# Side-chain replacements in a nanobody against a transposase domain

Target, a transposase DDE domain-containing protein from Selenomonadaceae: MLFAGLRLEVRRFFGTIMLMLGDRGYSRADRKQMIRSSGLIEKCRDYDSATYVLHYNVEDWCDYMVNGNKWPRTPEERQRYSCWH

Starting nanobody: QVQLVESGGGLVQAGGSLRLSCAASGFTSGFLLFHWYRQAPGKEREWVAAIMVGLDITHYADSVKGRFTISRDNAKNTVYLQMNSLKPEDTAVYYCNVEPKPSFRGGPEYWGQGTQVTVSS

Here is the predicted structure of the unmutated complex.
């Protein structure tokens, strides 16, 4: 199990990410690989780091993963994403 | 109330090193995304590096990868940019930028005054 050993609230958080990536059209295998490559599972094994991860919206983490594990860097990039509603 | 103070700029020979600092104060949260940007005379501001303080997730522009390292001081809201193997094209005013609560949809961001880095050949 990809999320084995994580706290319940963290597993629910990643479960929601899986659903939202699915809604965006990613296959189950691709979604698992996207989450795995983000490094967030390993961050969430530490209690304090998990608190930081859960502080952000699921939607922002999905956008992060879709954006190649990067936050928007320029005002132009941020303006582009603000139009997603 | 919110303050960003850059320091550590100066004149250095090509191949040399400098360490820039960005001290942030007046924030009520420890969830910060710091960026370094730079702007050379007559050029547009360009992004250099970023760190998510609470997670220590870092990213770099291709032009500085392997030469620059962004890091933080856990005891303070202070971020560093270690610049090694400096080249004349690294000459610019370097700016610290902070997002207290990062979001793809935007949010408040704050800028420092800038610190001059000059690399002589």
């Amino acid at each position: 199990m990809l999320f084995a050993g994580l706290r319940l609230e963290v597993r629910r958080f990643f479960g929601t990410i899986m659903l939202m990536l699915g809604d965006r059209g990613y296959s189950r295998a691709d979604r698992k690989q996207m989450i795995r490559s983000s490094g967030l599972i390993e961050k969430c094994r530490d209690y304090d780091s998990a608190t930081y991860v859960l502080h952000y919206n699921v939607e922002d983490w999905c956008d992060y993963m879709v954006n190649g594990n990067k936050w928007p860097r320029t005002p132009e990039e941020r303006q582009r994403y603000s139009c997603w509603h | 109330q919110v303050q960003l103070v850059e320091s550590g700029g100066g004149l250095v020979q090509a191949g040399g090193s400098l360490r820039l600092s960005c001290a942030a104060s007046g924030f009520t949260s420890g969830f910060l995304l710091f960026h370094w940007y730079r702007q050379a005379p007559g050029k547009e501001r360009e992004w250099v590096a970023a760190i998510m303080v609470g997670l220590d997730i870092t990213h770099y522009a291709d032009s500085v990868k392997g030469r620059f390292t962004i890091s933080r001081d856990n005891a303070k809201n202070t971020v560093y940019l270690q610049m090694n193997s400096l080249k004349p094209e690294d000459t610019a005013v370097y700016y610290c930028n902070v997002e207290p609560k990062p979001s793809f949809r935007g949010g408040p961001e704050y800028w420092g005054q800038g610190t001059q880095v000059t690399v002589s050949s």

The site combines aromatic target residues (Y52, Y56, W61, W71) with acidic ones (E59, D60, D63) and basic ones (R73, R78). The nanobody meets it with all three complementarity-determining regions (CDRs) and part of its framework. Numbering is sequential along each chain, without an antibody numbering scheme.

Nothing here has been assayed: all structures and effects on binding are computed. Each mutant is compared with the parent sequence, the best design up to that point, and every replacement is in the binder.

## 1. G54Y and K101R

Basically, G54Y with K101R pushes predicted binding upward. In CDR2, G54 only grazes target Y52, whereas tyrosine lays a ring against it. In CDR3, K101 has no lasting contact, and arginine merely brushes target H55, Y56 and N57. The added aromatic packing is a plausible cause, though neither replacement is tested alone. Both enter the parent sequence.

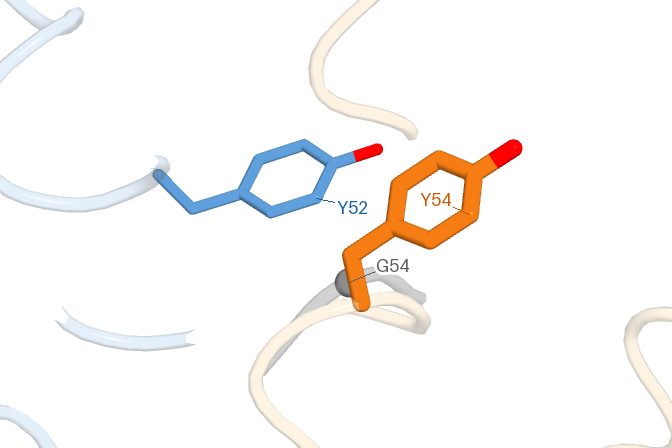
G54Y beside target Y52, with the old side chain gray, the new one orange and target residues blue. In every panel, a dashed line is a polar contact in that particular model; the text goes by what most predictions agree on, which may be fewer bonds.

## 2. D56I and P102I

With D56I and P102I, the binder is predicted to hold the target less tightly. Binder D56 scarcely reaches target K43, but P102 rests against target Y56 and W71. The mutant has no reliable modelled placement. Losing proline may loosen CDR3, and the parent sequence stays.

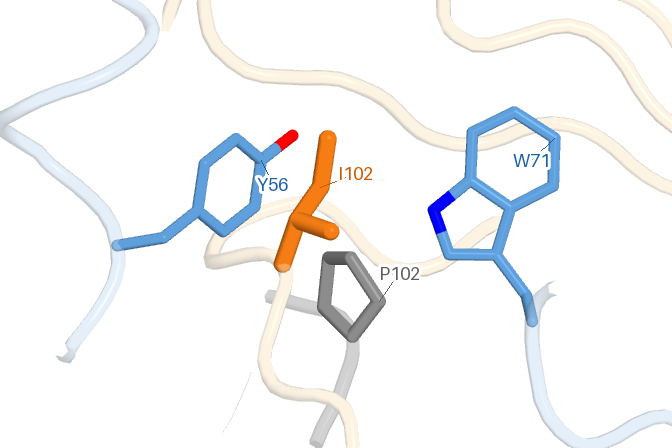
P102I with target Y56 and W71.

## 3. L55M and S103T

With L55M and S103T in place, the binder is predicted to fall far below the parent sequence. Binder L55 nestles among target S49, Y52, V53 and W61, its backbone hydrogen-bonding to K43, while binder S103 makes only glancing contact. The mutant's position is uncertain, but branched leucine may fit this hollow better than flexible methionine. Neither replacement is kept.

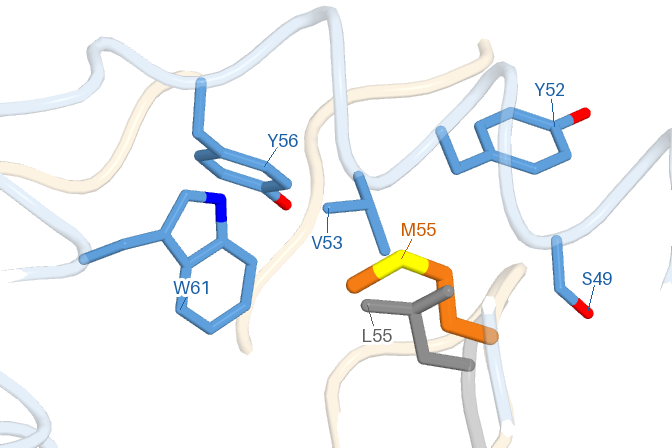
L55M among target S49, Y52, V53, Y56 and W61.

## 4. Y54W, H59T and F104T

Basically, Y54W, H59T and F104T leave predicted binding about where it was. Tryptophan preserves the packing against target Y52, while T59 gives up histidine's hydrogen bonds to target Y64 and N69. Binder F104 lies among target D63, Y64, N67, W71, P72 and Y81. Threonine covers less of this pocket but hydrogen-bonds to target D60, D63 and W84, perhaps compensating. The parent sequence stands.

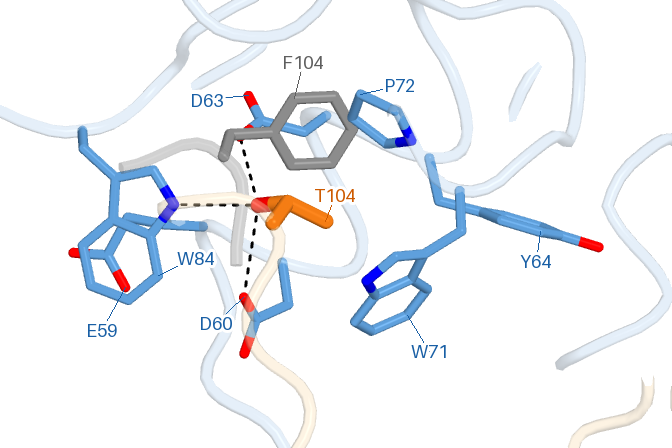
F104T with nearby target residues, including D60, D63, W71 and W84.

## 5. Y54G, R101K and R105S

With Y54G, R101K and R105S, modelled binding is weaker. The first two restore the starting residues, removing the ring against target Y52 and the light contacts of binder R101. At position 105, arginine's contact with target H85 gives way to serine's with S82. Either the reversions or the shorter side chain could be responsible, and none is retained.

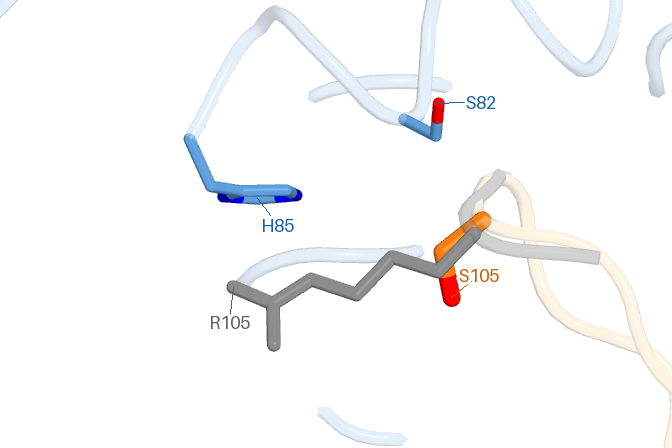
R105S near target S82 and H85.

## 6. G30S, M52P and Y54G

With G30S, M52P and Y54G in place, the binder is expected to greatly underperform the parent sequence. Binder G30 only skims target Y52, Y54 leans against it, and M52 touches target W61 and W71. No dependable complex emerges. Proline lacks a backbone NH and may distort CDR2, compounding the loss of tyrosine. The mutant is discarded.

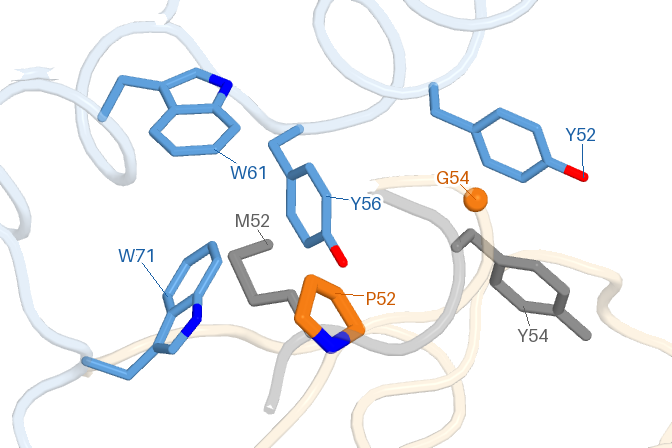
M52P and Y54G with target Y52, Y56, W61 and W71.

## 7. F104Y and R105S

Basically, F104Y with R105S pushes computed binding downward. Tyrosine keeps phenylalanine's pocket contacts and adds hydrogen bonds to target D60 and the K70 backbone. Serine, unlike arginine, hardly reaches target H85. Because the ring's packing survives, R105S is the likelier liability. The parent sequence is unchanged.

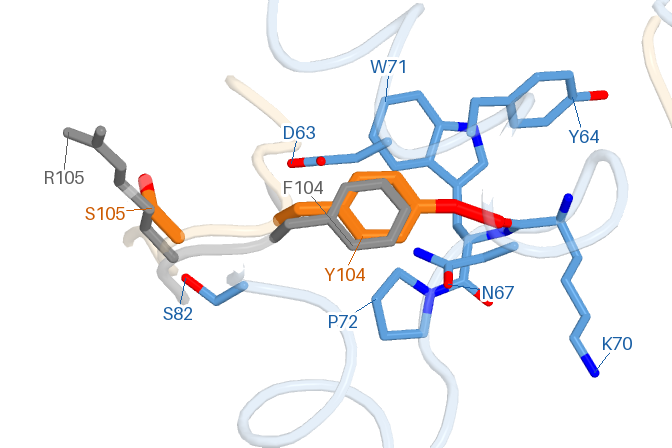
F104Y and R105S with target residues including K70, W71, P72 and S82.

## 8. L33Q, Y54G and R105S

With L33Q, Y54G and R105S, the binder is predicted to grip less tightly. Binder L33, Y54 and R105 ordinarily contact target W71, Y52 and H85, respectively. The mutant cannot be placed with confidence. Polar glutamine may suit tryptophan's face poorly, but the other replacements also appear in lower-ranked mutants. All are dropped.

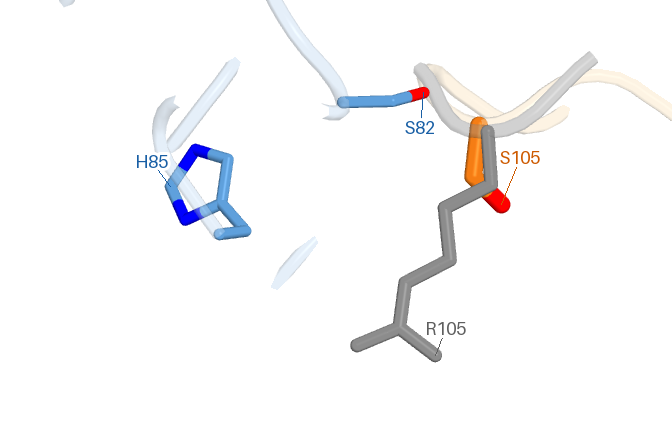
R105S beside target S82 and H85.

## 9. F31P and F104G

With F31P and F104G in place, the binder is predicted to trail the parent sequence. In CDR1, proline keeps phenylalanine's contacts with target H55 and Y56 but loses Y52. Glycine vacates the pocket beside target W71 and P72, only brushing R78. That empty space probably costs more, and the pair is not adopted.

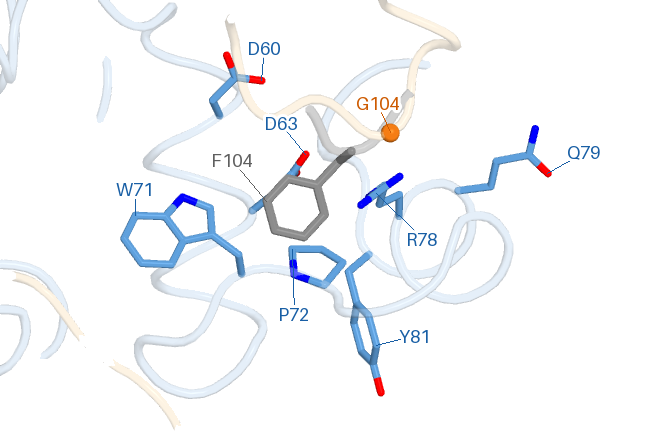
F104G with target residues including W71, P72, R78 and Y81.

## 10. Y54R and S103Y

Basically, Y54R with S103Y lowers predicted binding. Arginine still lies against target Y52 and adds a hydrogen bond to it. Binder Y103, despite its bulk, touches the target as lightly as serine does, now near Y56, N57 and D60. The contacts do not explain the decline. The parent sequence stays.

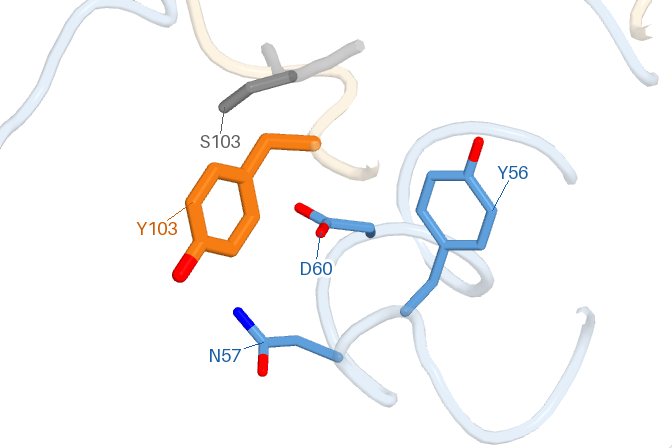
S103Y near target Y56, N57 and D60.

## 11. Y54I and E109L

With Y54I and E109L, the modelled interaction weakens. Isoleucine maintains contact with target Y52, but leucine cannot reproduce the salt bridge from binder E109 to target R78. Binder F31 also loses target Y56. Removing the arginine's charged partner is a likely contributor, and both replacements are rejected.

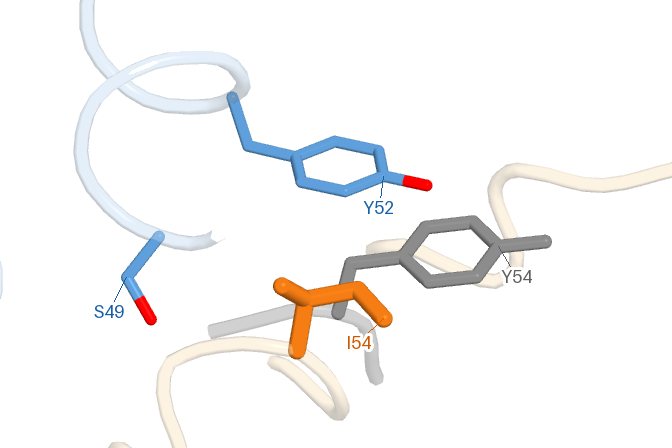
Y54I beside target S49 and Y52.

## 12. Y54L and R105L

With Y54L and R105L in place, the binder is expected to underperform the parent sequence. Leucine at 54 still meets target Y52, while leucine at 105 touches target S82 instead of H85. Binder F31 again loses target Y56. An aliphatic group may substitute poorly for either the ring or the charge, and neither is kept.

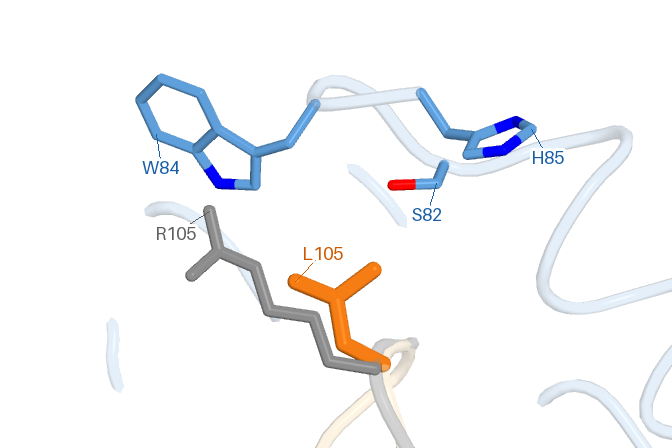
R105L with target S82, W84 and H85.

## 13. F31Y, L33Y and Y54L

Basically, F31Y, L33Y and Y54L push predicted binding sharply downward. Binder F31 sits against target Y52, H55 and Y56, L33 against W71, and Y54 against Y52. The mutant yields no trustworthy arrangement, so crowding by the larger CDR1 side chains is only a conjecture. The parent sequence remains.

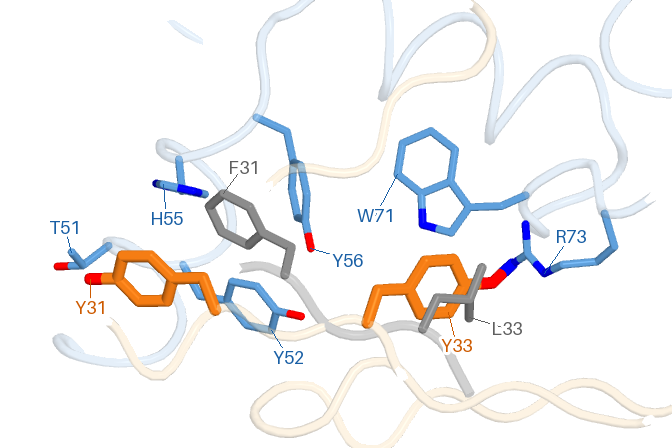
F31Y and L33Y with target residues including Y52, H55, Y56 and W71.

## 14. F31P, T58I and F104Y

With F31P, T58I and F104Y, the binder is predicted to hold the target more tightly. Proline preserves the contacts with target Y52, H55 and Y56, and its backbone hydrogen-bonds to Y56. Position 58 has no persistent contact before or after. Binder Y104 leaves target Y64, reaches E77 and R80, and hydrogen-bonds to the K70 and Y81 backbones.

Nearby, binder S103 bonds to target D60, and R105 forms a salt bridge with target D63, although it approaches the like-charged R24. Comparison with mutants 7 and 9 suggests that a ring at 104 works well alongside arginine at 105. All three replacements join the parent sequence.

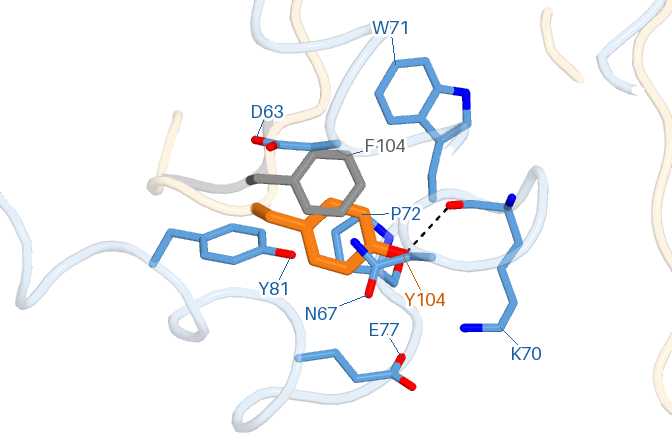
F104Y among target D63, N67, K70, W71, P72, E77 and Y81.

## 15. I57Y and P102M

With I57Y and P102M in place, the binder is predicted to fall well short of the parent sequence. Tyrosine turns isoleucine's marginal contacts into packing against target Y64, K70 and W71, and methionine retains proline's partners, target Y56 and W71. However, backbone hydrogen bonds from binder Y104 to target Y81 and binder G106 to target R78 disappear. Local gains may come at the expense of CDR3's fit. The mutant is set aside.

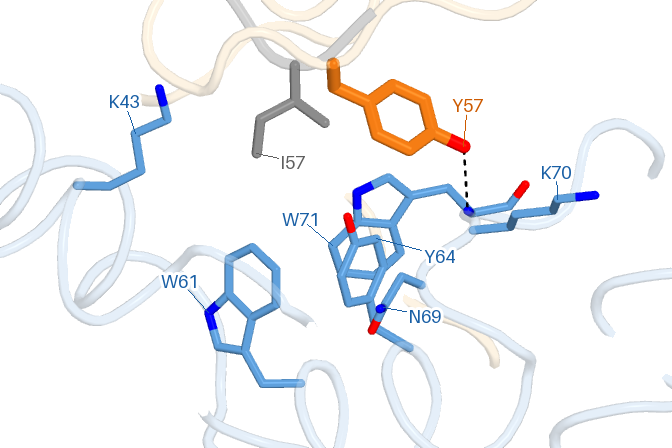
I57Y with target residues including Y64, K70 and W71.

## 16. Y54M and Y104S

Basically, Y54M with Y104S drives computed binding steeply downward. Methionine still touches target Y52. Serine trades tyrosine's broad packing and bonds to the target backbone for hydrogen bonds to target D60, D63 and W84, and the binder shifts. Threonine makes similar bonds in mutant 4 with no net loss, so ring removal alone may not explain this result. Neither replacement is carried forward.

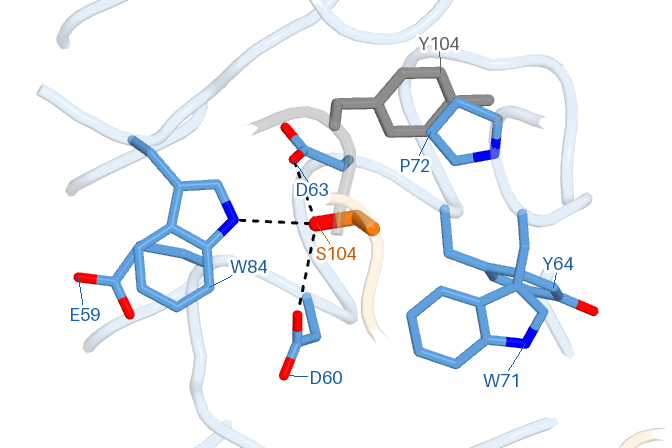
Y104S with target residues including D60, D63, W71 and W84.

## 17. M52L and V53T

With M52L and V53T, the binder is predicted to bind much more tightly. Leucine keeps methionine's contact with target Y56 but loses W71, and binder position 53 stays without a lasting contact. Binder I57 now meets target W61, and E99 lies against target R78. A better-seated CDR2 is possible, but the contacts hardly account for so large a gain. Both replacements are kept.

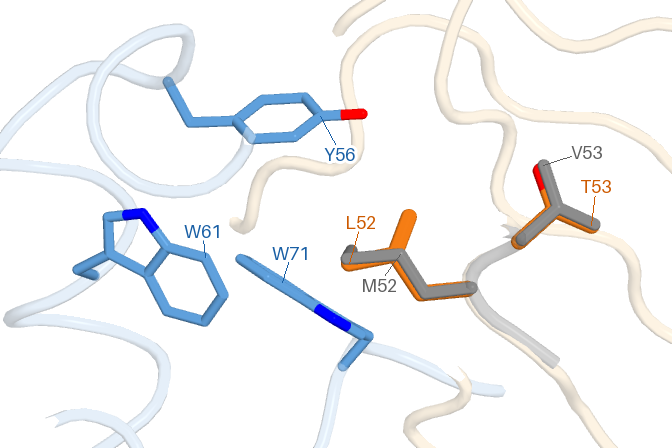
M52L with target Y56, W61 and W71.

## What the target wants from a binder

Mutant 17 is the best design overall, with a confidently modelled interface and predicted binding far above that of the start. It carries F31P, M52L, V53T, G54Y, T58I, K101R and F104Y.

Final sequence: QVQLVESGGGLVQAGGSLRLSCAASGFTSGPLLFHWYRQAPGKEREWVAAILTYLDIIHYADSVKGRFTISRDNAKNTVYLQMNSLKPEDTAVYYCNVEPRPSYRGGPEYWGQGTQVTVSS

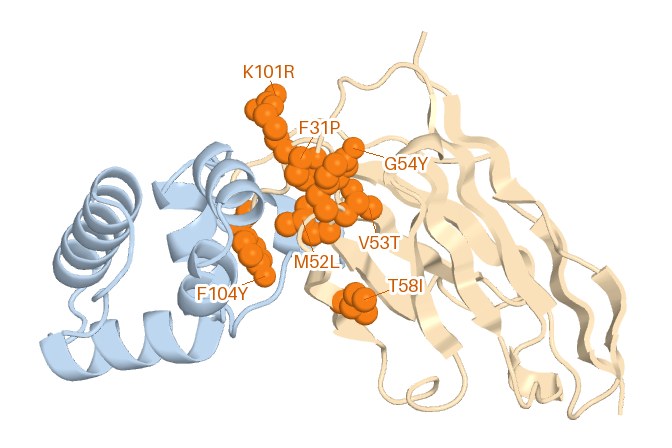
The final complex, with the target pale blue, the binder pale orange and side chains that differ from the start as orange spheres.

The predictions favor compact nonpolar side chains against the target's aromatic surface: binder P31, L33, L52, L55, I57 and P102 cover target Y52, Y56, W61 and W71. They also favor an aromatic residue at binder 54, facing target Y52, and tyrosine at 104, which fills the pocket beside target W71 and P72 while bonding to the target backbone.

Complementary polar groups complete the modelled interface. Binder R105 pairs with target E59 and D63, S103 with target D60, and E99 and E109 with target R78. Framework Y37 and W47 support target R73.

The predictions discourage removing the charge at binder 105 or 109, placing glycine or serine at 104, introducing proline at 52, and replacing L33, L55 or P102. Because every mutant combines replacements, these preferences remain inferences about individual positions.